Client: The target is a methyl-accepting chemotaxis protein from Pseudomonadota, possibly a single domain of it.

Target sequence: SMEQLASTVKQNADNARQANQLAASASDVAERGGSAVAEVVNTMQGISASSRKISEIVSVIDGIAFQTNILALNAAVEAARAGESGKGFAVVAGEVRSLAQKSAQAAKEIKGLIEDSVTKVGAGSQQVERAGATMQEIVASVKRVTDIMGEI

Starting minibinder: SDDDSDDAKDKKMKSEIKELASKYLKALKDLKKFLPDEAPRIDKAMAKAEAVKNSKGSAADILKEYGSIL

Modelled complex:
């Protein structure tokens, strides 16, 4: 009947309005998600940059440890040439050499840990970028739904 | 002479230790920028490096003090 047709048209119009409101809300959520993802990527890039700078400093310390080892070796040779009067110096030279070798090993281990962390941050950044791309796909899909609803 | 050669070697070694201490000081200053939670430990090591740079003892005394940085 004409009364049933009118009621159906009104119900469909109300459903379309509700669907459009839900689509707008979904688009807003996806856009905020995309913005949050961009902030996380930027933060991760900052962490990676800072980590690389720390790795550079640790490499300098490793170089200093190498030079300390050579210096301590030379000091030990001079102490040996001095005989009895060089015994105290020889002990100190040996202690410094041992510490330099330990420092070099620690620096290499720290550098390895930092480089591993940079790799993990890079992998995580790519995963977050994929989440951002998914947010953009959601926005596009929602727009298609809205366009289709407007055609109807 | 042997005295002149030993004095030259002593001066060279002191200079090398002080140069390494200066390099440590610079590296520690840079490291402190990125590790603020470790600043007390870094400041202590920097103070030791500065003391080595200003030390007037024998090569053995300076070398021992340098080792304390490590």
């Amino acid at each position: 009947s004409m009364e049933q047709l009118a009621s159906t048209v009104k119900q469909n119009a109300d459903n379309a309005r509700q669907a459009n409101q839900l689509a707008a809300s979904a688009s807003d959520v996806a856009e905020r998600g995309g913005s949050a993802v961009a902030e996380v990527v930027n933060t991760m890039q900052g962490i990676s940059a800072s980590s690389r700078k720390i790795s550079e400093i640790v490499s300098v310390i490793d170089g200093i440890a190498f030079q300390t080892n050579i210096l301590a070796l030379n000091a030990a040779v001079e102490a040996a040439r001095a005989g009895e009067s060089g015994k105290g110096f020889a002990v100190v030279a040996g202690e410094v050499r041992s510490l330099a070798q330990k420092s070099a090993q620690a620096a290499k281990e720290i550098k390895g840990l930092i480089e591993d962390s940079v790799t993990k941050v890079g992998a995580g950044s790519q995963q977050v970028e994929r989440a951002g791309a998914t947010m953009q796909e959601i926005v596009a899909s929602v727009k298609r739904v809205t366009d289709i609803m407007g055609e109807i | 002479s042997d005295d002149d050669s030993d004095d030259a070697k002593d001066k060279k070694m002191k200079s090398e230790i002080k140069e390494l201490a200066s390099k440590y000081l610079k590296a520690l200053k840079d490291l402190k920028k990125f590790l603020p939670d470790e600043a007390p430990r870094i400041d202590k090591a920097m103070a030791k490096a500065e003391a080595v740079k200003n030390s007037k003892g024998s090569a053995a005394d300076i070398l021992k003090e340098y080792g304390s940085i490590l």

Consultant: Every structure and binding outcome here is a prediction from modelling, not a measurement.

Client: Is the binder variant Leu70Tyr predicted to strengthen or weaken binding?

Consultant: Predicted to weaken it, so the starting design remains the current lead. Leu70, at the binder's tail end, rests against the target's Leu99. Tyrosine keeps that contact, reaches the target's Ser103 and hydrogen-bonds to its Thr68. Those additions don't explain the decline, though burying a polar group can cost more than its hydrogen bond repays.

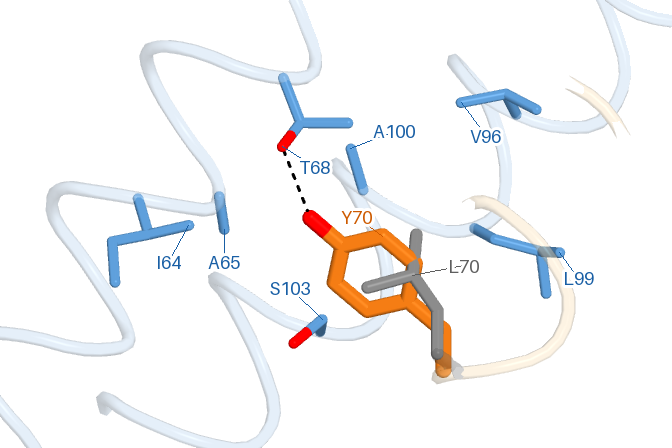
Leu70Tyr near the target's Thr68, Leu99 and Ser103, with the old side chain gray, the new one orange and target residues blue. These views use one predicted model apiece and draw its polar contacts as dashes; a bond that most other predictions lack is treated as absent in the text.

Client: Can Tyr66Gln be regarded as beneficial for engaging the target?

Consultant: No, it is predicted to be highly detrimental. Tyr66, in the binder's third helix, lies against the target's Thr68 and hydrogen-bonds to it. With glutamine, no reliable binding arrangement emerges. Glutamine can form hydrogen bonds too, but it is shorter and more flexible, and probably cannot replace the ring's reach and surface.

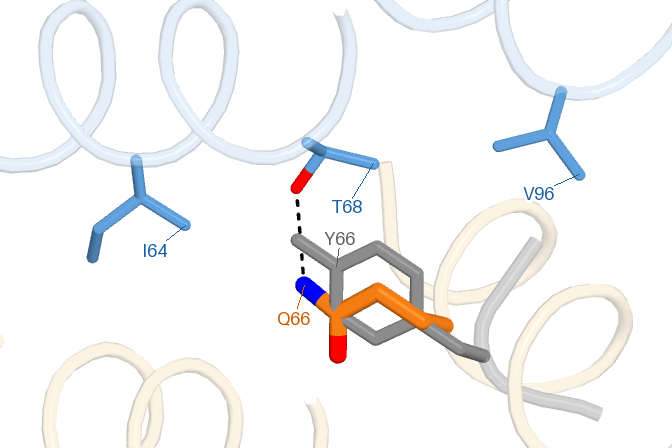
Tyr66Gln beside the target's Ile64, Thr68 and Val96.

Client: Would Leu31Trp bind less well than the current lead?

Consultant: Yes, much less well in the prediction. Leu31, in the binder's first helix, makes a hydrophobic contact with the target's Ile57. The tryptophan variant cannot be placed on the target with confidence, perhaps because the double ring is too bulky for a space that suits leucine.

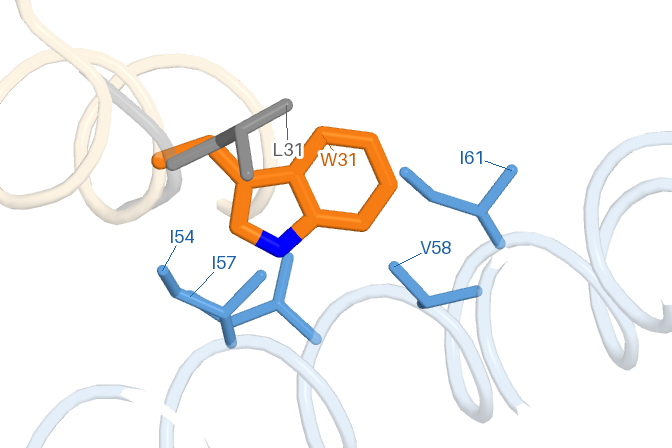
Leu31Trp, overlaid on the earlier design's pose, with the target's Ile54, Ile57, Val58 and Ile61.

Client: Is Leu20Met expected to enhance or reduce affinity?

Consultant: Expected to reduce it sharply. The binder's Leu20 sits midway along the first helix, against the target's Gln67 and Leu71. Methionine is also hydrophobic, yet it leaves the complex uncertain. Its flexible, unbranched chain may fill this spot less snugly.

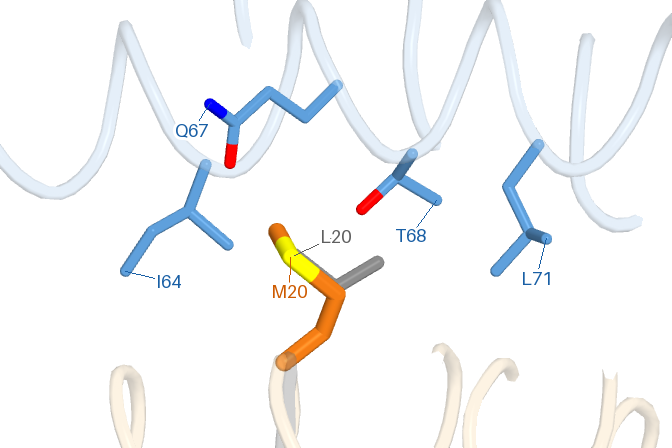
Leu20Met among the target's Ile64, Gln67, Thr68 and Leu71.

Client: With Lys23Tyr, would the binder hold on more firmly?

Consultant: No, the predicted hold is far weaker. Lysine and tyrosine both touch the target's Ile64 from the first helix, so the ring gains no new partner. Farther along that helix, the binder's Glu16 loses contact with the target's Leu71. The helix may shift a little, but the contacts hardly account for so large a drop.

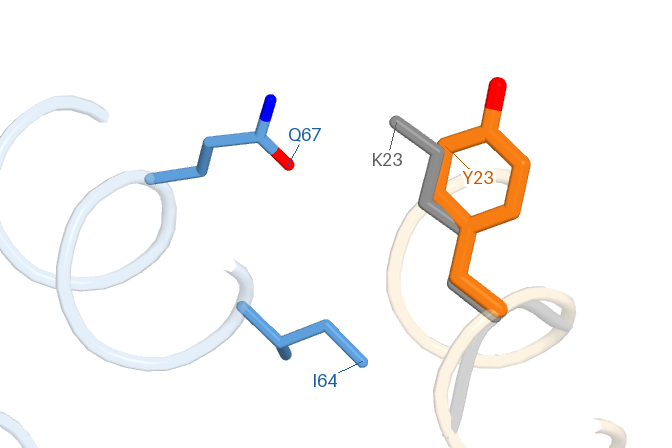
Lys23Tyr next to the target's Ile64 and Gln67.

Client: Does the prediction have Ala60Trp strengthening or weakening binding?

Consultant: Weakening it greatly. Ala60, in the binder's third helix, sits against the target's Phe89. Tryptophan keeps that partner and extends to the target's Ala75 and Ala79, which looks like a gain. One possible reading is that a small side chain lets the helix settle close, while a large one strains the fit.

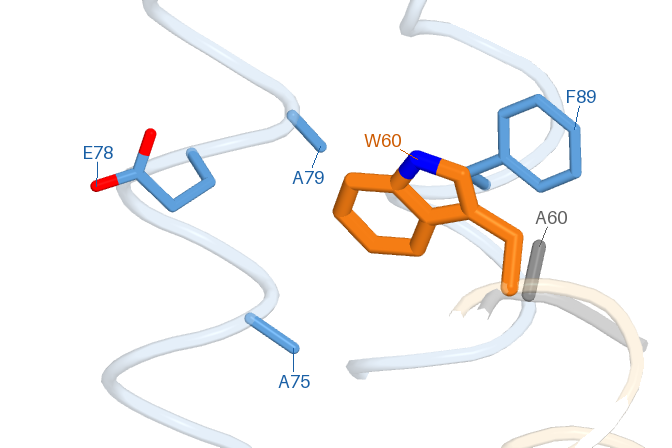
Ala60Trp with the target's Ala75, Glu78, Ala79 and Phe89.

Client: Does Tyr66Trp count as beneficial?

Consultant: No, it is computed to be very harmful. Tyrosine's packing and hydrogen bond with the target's Thr68 give way to an unresolved complex. Tryptophan offers both an aromatic surface and a hydrogen-bond donor, but its larger shape and differently placed donor presumably don't match the site.

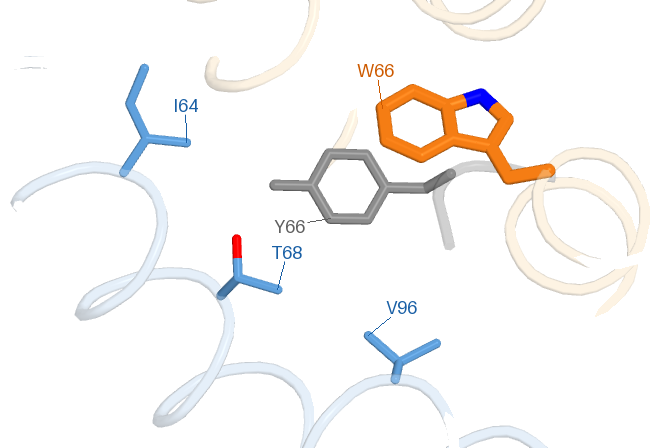
Tyr66Trp, superimposed on the earlier design's pose, near the target's Ile64, Thr68 and Val96.

Client: Would Tyr66Phe bind less well than the current lead?

Consultant: Yes, it is predicted to bind far less well. This swap removes only the hydroxyl, yet the binder no longer finds a dependable position. Together with glutamine and tryptophan, it suggests that the site needs both tyrosine's ring and a hydroxyl placed to meet the target's Thr68.

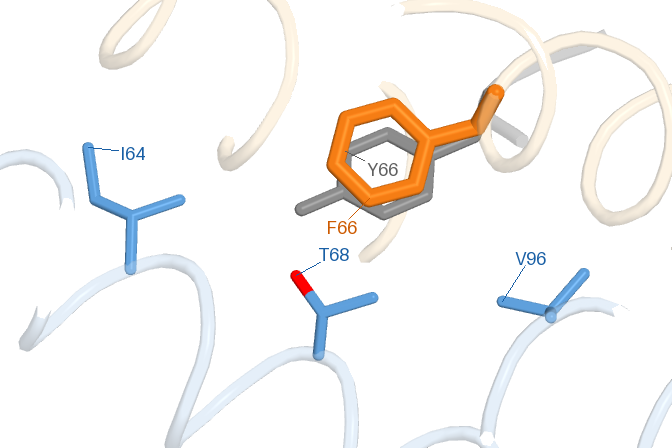
Tyr66Phe alongside the target's Ile64, Thr68 and Val96.

Client: Should I expect Gly67Trp to raise or lower affinity?

Consultant: Expect it to lower affinity a great deal. The binder's Gly67, in the third helix, only grazes the target's Val96 and Leu99. That might look like room to fill, but tryptophan yields no trustworthy complex. The helices may pass too close here for such a large side chain.

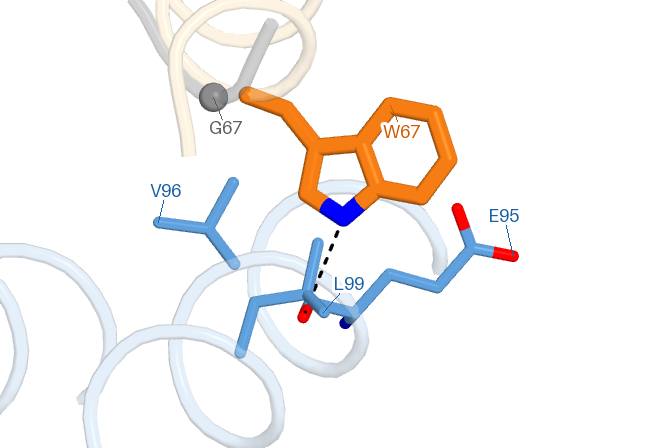
Gly67Trp facing the target's Glu95, Val96 and Leu99.

Client: Would Leu20Phe give a firmer grip?

Consultant: No, a much looser one in the model. Where leucine fits against the target's Gln67 and Leu71, phenylalanine leaves the binder's placement in doubt. Since both a flexible chain and a flat ring fare badly, leucine's branched shape seems to matter beyond its hydrophobicity.

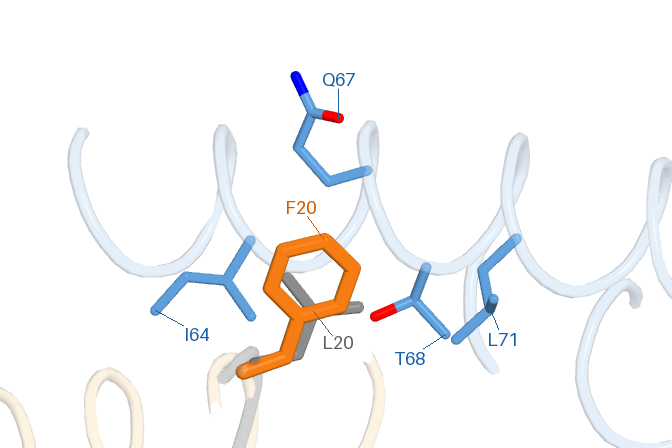
Leu20Phe amid the target's Ile64, Gln67, Thr68 and Leu71.

Client: Is Glu16Ile predicted to make binding stronger or weaker?

Consultant: Much weaker. Glu16, in the binder's first helix, leans on the target's Leu71, so isoleucine might seem a natural partner. Instead, no convincing complex forms. The old contact doesn't explain this, though isoleucine branches close to the backbone and removes a charge, either of which could matter.

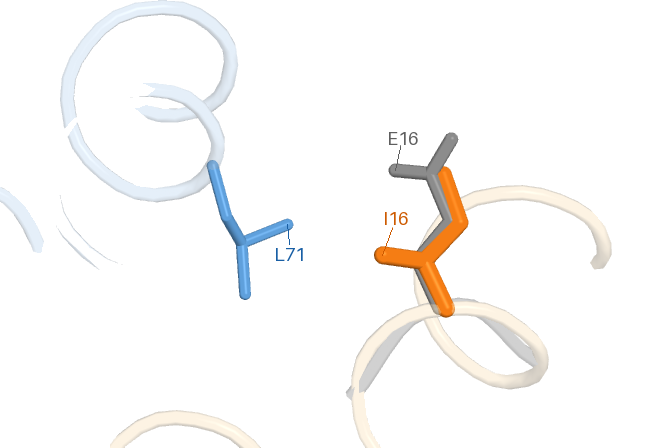
Glu16Ile beside the target's Leu71.

Client: Can Tyr24Ile be considered helpful for engagement?

Consultant: No, it is predicted to be severely detrimental. From the binder's first helix, Tyr24 covers the target's Ile61 and Ile64. With isoleucine, the model cannot settle on a bound position. The replacement is hydrophobic but probably too short to cover that patch as the ring does.

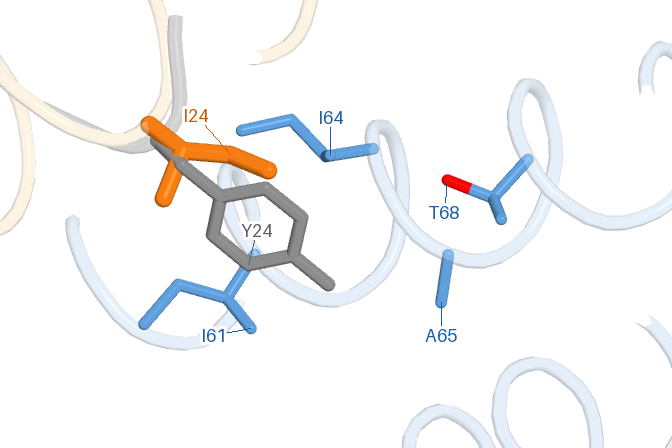
Tyr24Ile, laid onto the earlier design's pose, with the target's Ile61, Ile64, Ala65 and Thr68.

Client: Would Leu63Glu bind less well than the current lead?

Consultant: Yes, far less well, by prediction. Leu63, in the binder's third helix, nestles among the target's Phe89, Val92, Ala93 and Val96. The glutamate variant has no credible docked arrangement. A carboxylate there would give up water with nothing to balance its charge, which is the likely penalty.

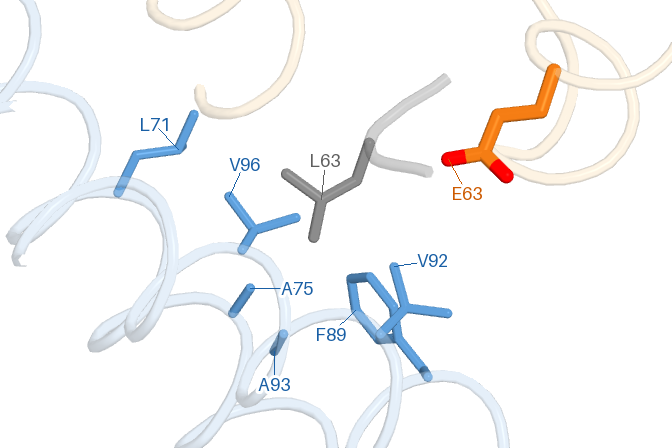
Leu63Glu, overlaid on the earlier design's pose, near the target's Phe89, Val92, Ala93 and Val96.

Client: Is Leu70His expected to be affinity-enhancing or affinity-reducing?

Consultant: Expected to be reducing. Histidine hydrogen-bonds to the target's Ser103 but gives up leucine's contact with its Leu99, and the binder's Glu16 also parts from the target's Leu71. Tyrosine and histidine each add a hydrogen bond here and still fall short, so a nonpolar, non-aromatic side chain seems the better fit.

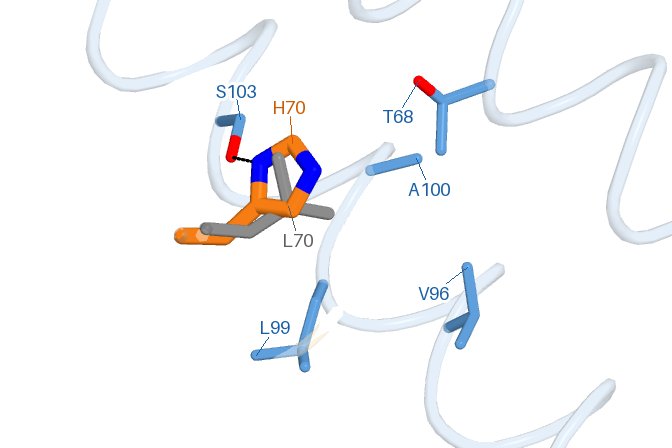
Leu70His near the target's Thr68, Leu99 and Ser103.

Client: If the binder carried Tyr24Ser, would it hold the target more firmly?

Consultant: No, the model has it holding much less firmly, with no well-defined complex. Serine retains a hydroxyl but loses the ring that lies over the target's Ile61 and Ile64. Taken with isoleucine, this points to a need for a large, broad side chain.

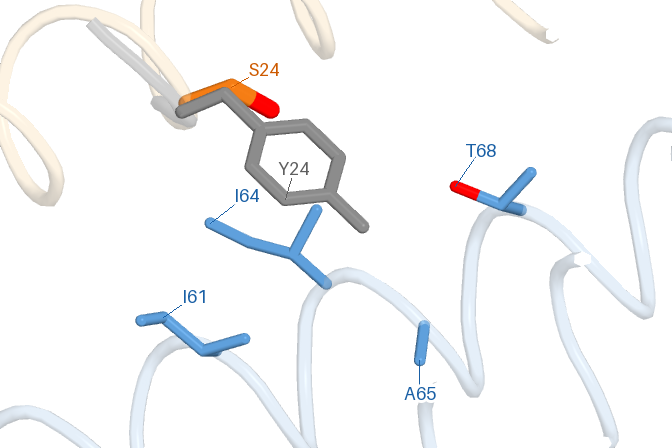
Tyr24Ser with the target's Ile61, Ile64, Ala65 and Thr68.

Client: Is Phe34Glu predicted to strengthen or weaken binding?

Consultant: Predicted to strengthen it, and this variant becomes the current lead. Phe34, at the end of the binder's first helix, touches the target's Ser50, Lys53, Ile54 and Ile57. Glutamate lets go of Ile57, stays against Lys53 and Ile54, and hydrogen-bonds to Ser50. This partly polar edge plausibly suits a side chain with a carbon stem and a charged tip. The target's positive Lys53 may help, although no salt bridge appears.

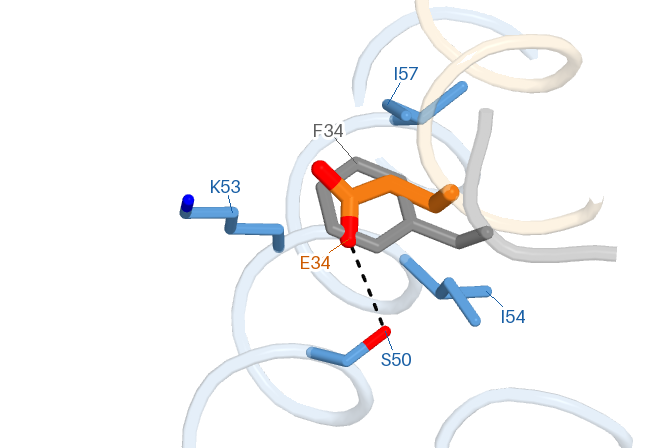
Phe34Glu among the target's Ser50, Lys53, Ile54 and Ile57.

Client: Can Ala45Met, added to that lead, be regarded as beneficial?

Consultant: Yes, it is predicted to be beneficial, so the current lead now carries Phe34Glu+Ala45Met. Position 45 is in the binder's second helix, where neither residue makes steady contact with the target. Contacts therefore can't explain the gain. Methionine might improve the binder's internal packing, but that is conjecture.

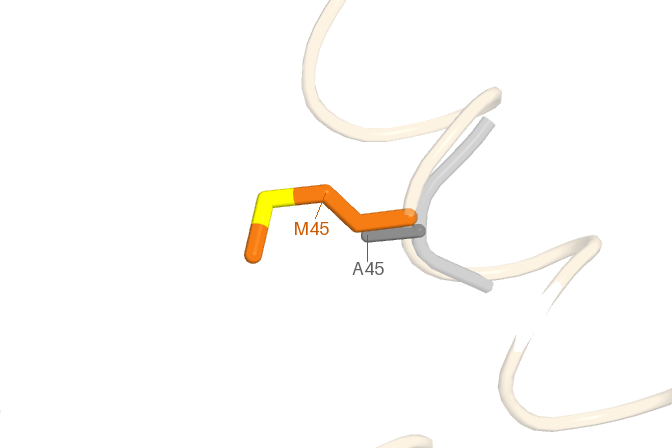
Ala45Met, with no target residue close enough to be drawn.

Client: Would Lys9Arg bind less well than the current lead?

Consultant: No, predicted binding is about the same, and lysine stays. In the current lead, Lys9 of the binder's first helix lies near the target's Arg81, a like charge. Arginine packs against the target's Glu78 and forms a salt bridge with it, while the binder's Met13 gains contact with the target's Asn74. The positive charge remains close to Arg81, however, and the additions apparently count for little.

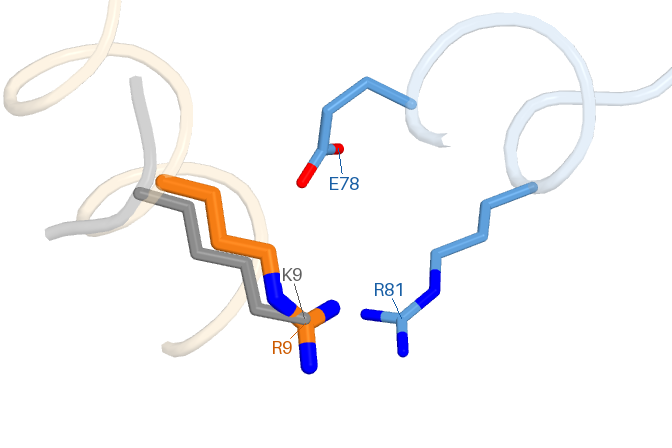
Lys9Arg with the target's Glu78 and Arg81.

Client: Is Leu28Trp expected to enhance or reduce affinity?

Consultant: Expected to reduce it, so the swap is dropped. Neither residue at this first-helix position consistently touches the target. The binder's Leu31 gains contact with the target's Ile54, which doesn't explain a loss. The bulky ring may disturb the binder's own packing.

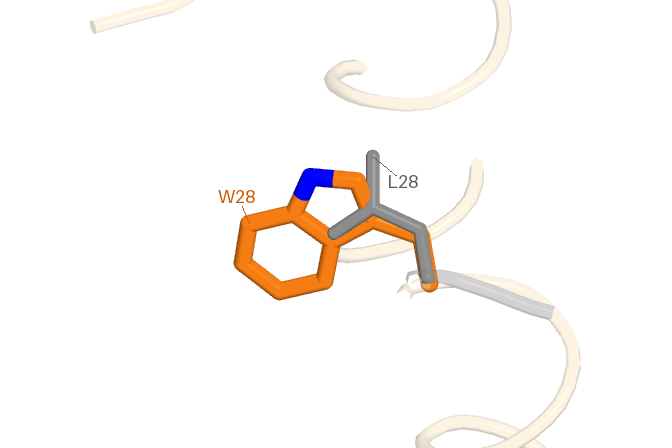
Leu28Trp, with no target residue near enough to appear.

Client: Which design comes out best overall?

Consultant: Phe34Glu+Ala45Met, which is predicted to bind far better than the starting design, with a confidently modelled interface.

Final sequence: SDDDSDDAKDKKMKSEIKELASKYLKALKDLKKELPDEAPRIDKMMAKAEAVKNSKGSAADILKEYGSIL

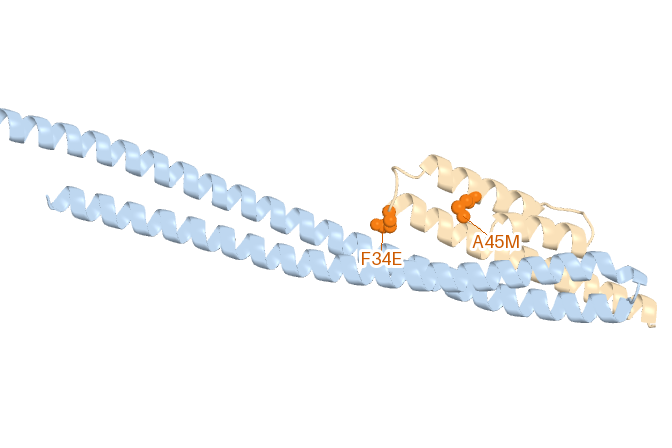
The whole final complex, with the target pale blue, the binder pale orange and the side chains that differ from the start as orange spheres.

Client: What does this target want from a binder?

Consultant: The predictions favor a closely fitted, mostly hydrophobic face built from the binder's first and third helices. On the first, they favor leucine at 20 against the target's Gln67, Thr68 and Leu71, tyrosine at 24 against its Ile64, and leucine at 31 against its Ile57. The binder's Met13, Ile17 and Leu35 extend that face, though no variant tests them.

On the third helix, they favor a small residue at 60 beside the target's Phe89, leucine at 63 in the patch running from its Phe89 to Val96, and tyrosine at 66 to hydrogen-bond with its Thr68. Glycine at 67 and leucine at 70, by the target's Leu99, are preferred to the replacements tried.

At the margins, the predictions favor the binder's Glu34, hydrogen-bonded to the target's Ser50, and its Lys23, which hydrogen-bonds to the target's Gln67 in the final model. They also prefer glutamate to isoleucine at binder position 16, and methionine to alanine at 45, away from the interface.

They disfavor tryptophan at binder positions 28, 31, 60, 66 and 67, a charge at 63, smaller side chains at 24, and even conservative swaps at 20 and 66. Extra contacts or hydrogen bonds alone are no assurance of better predicted binding.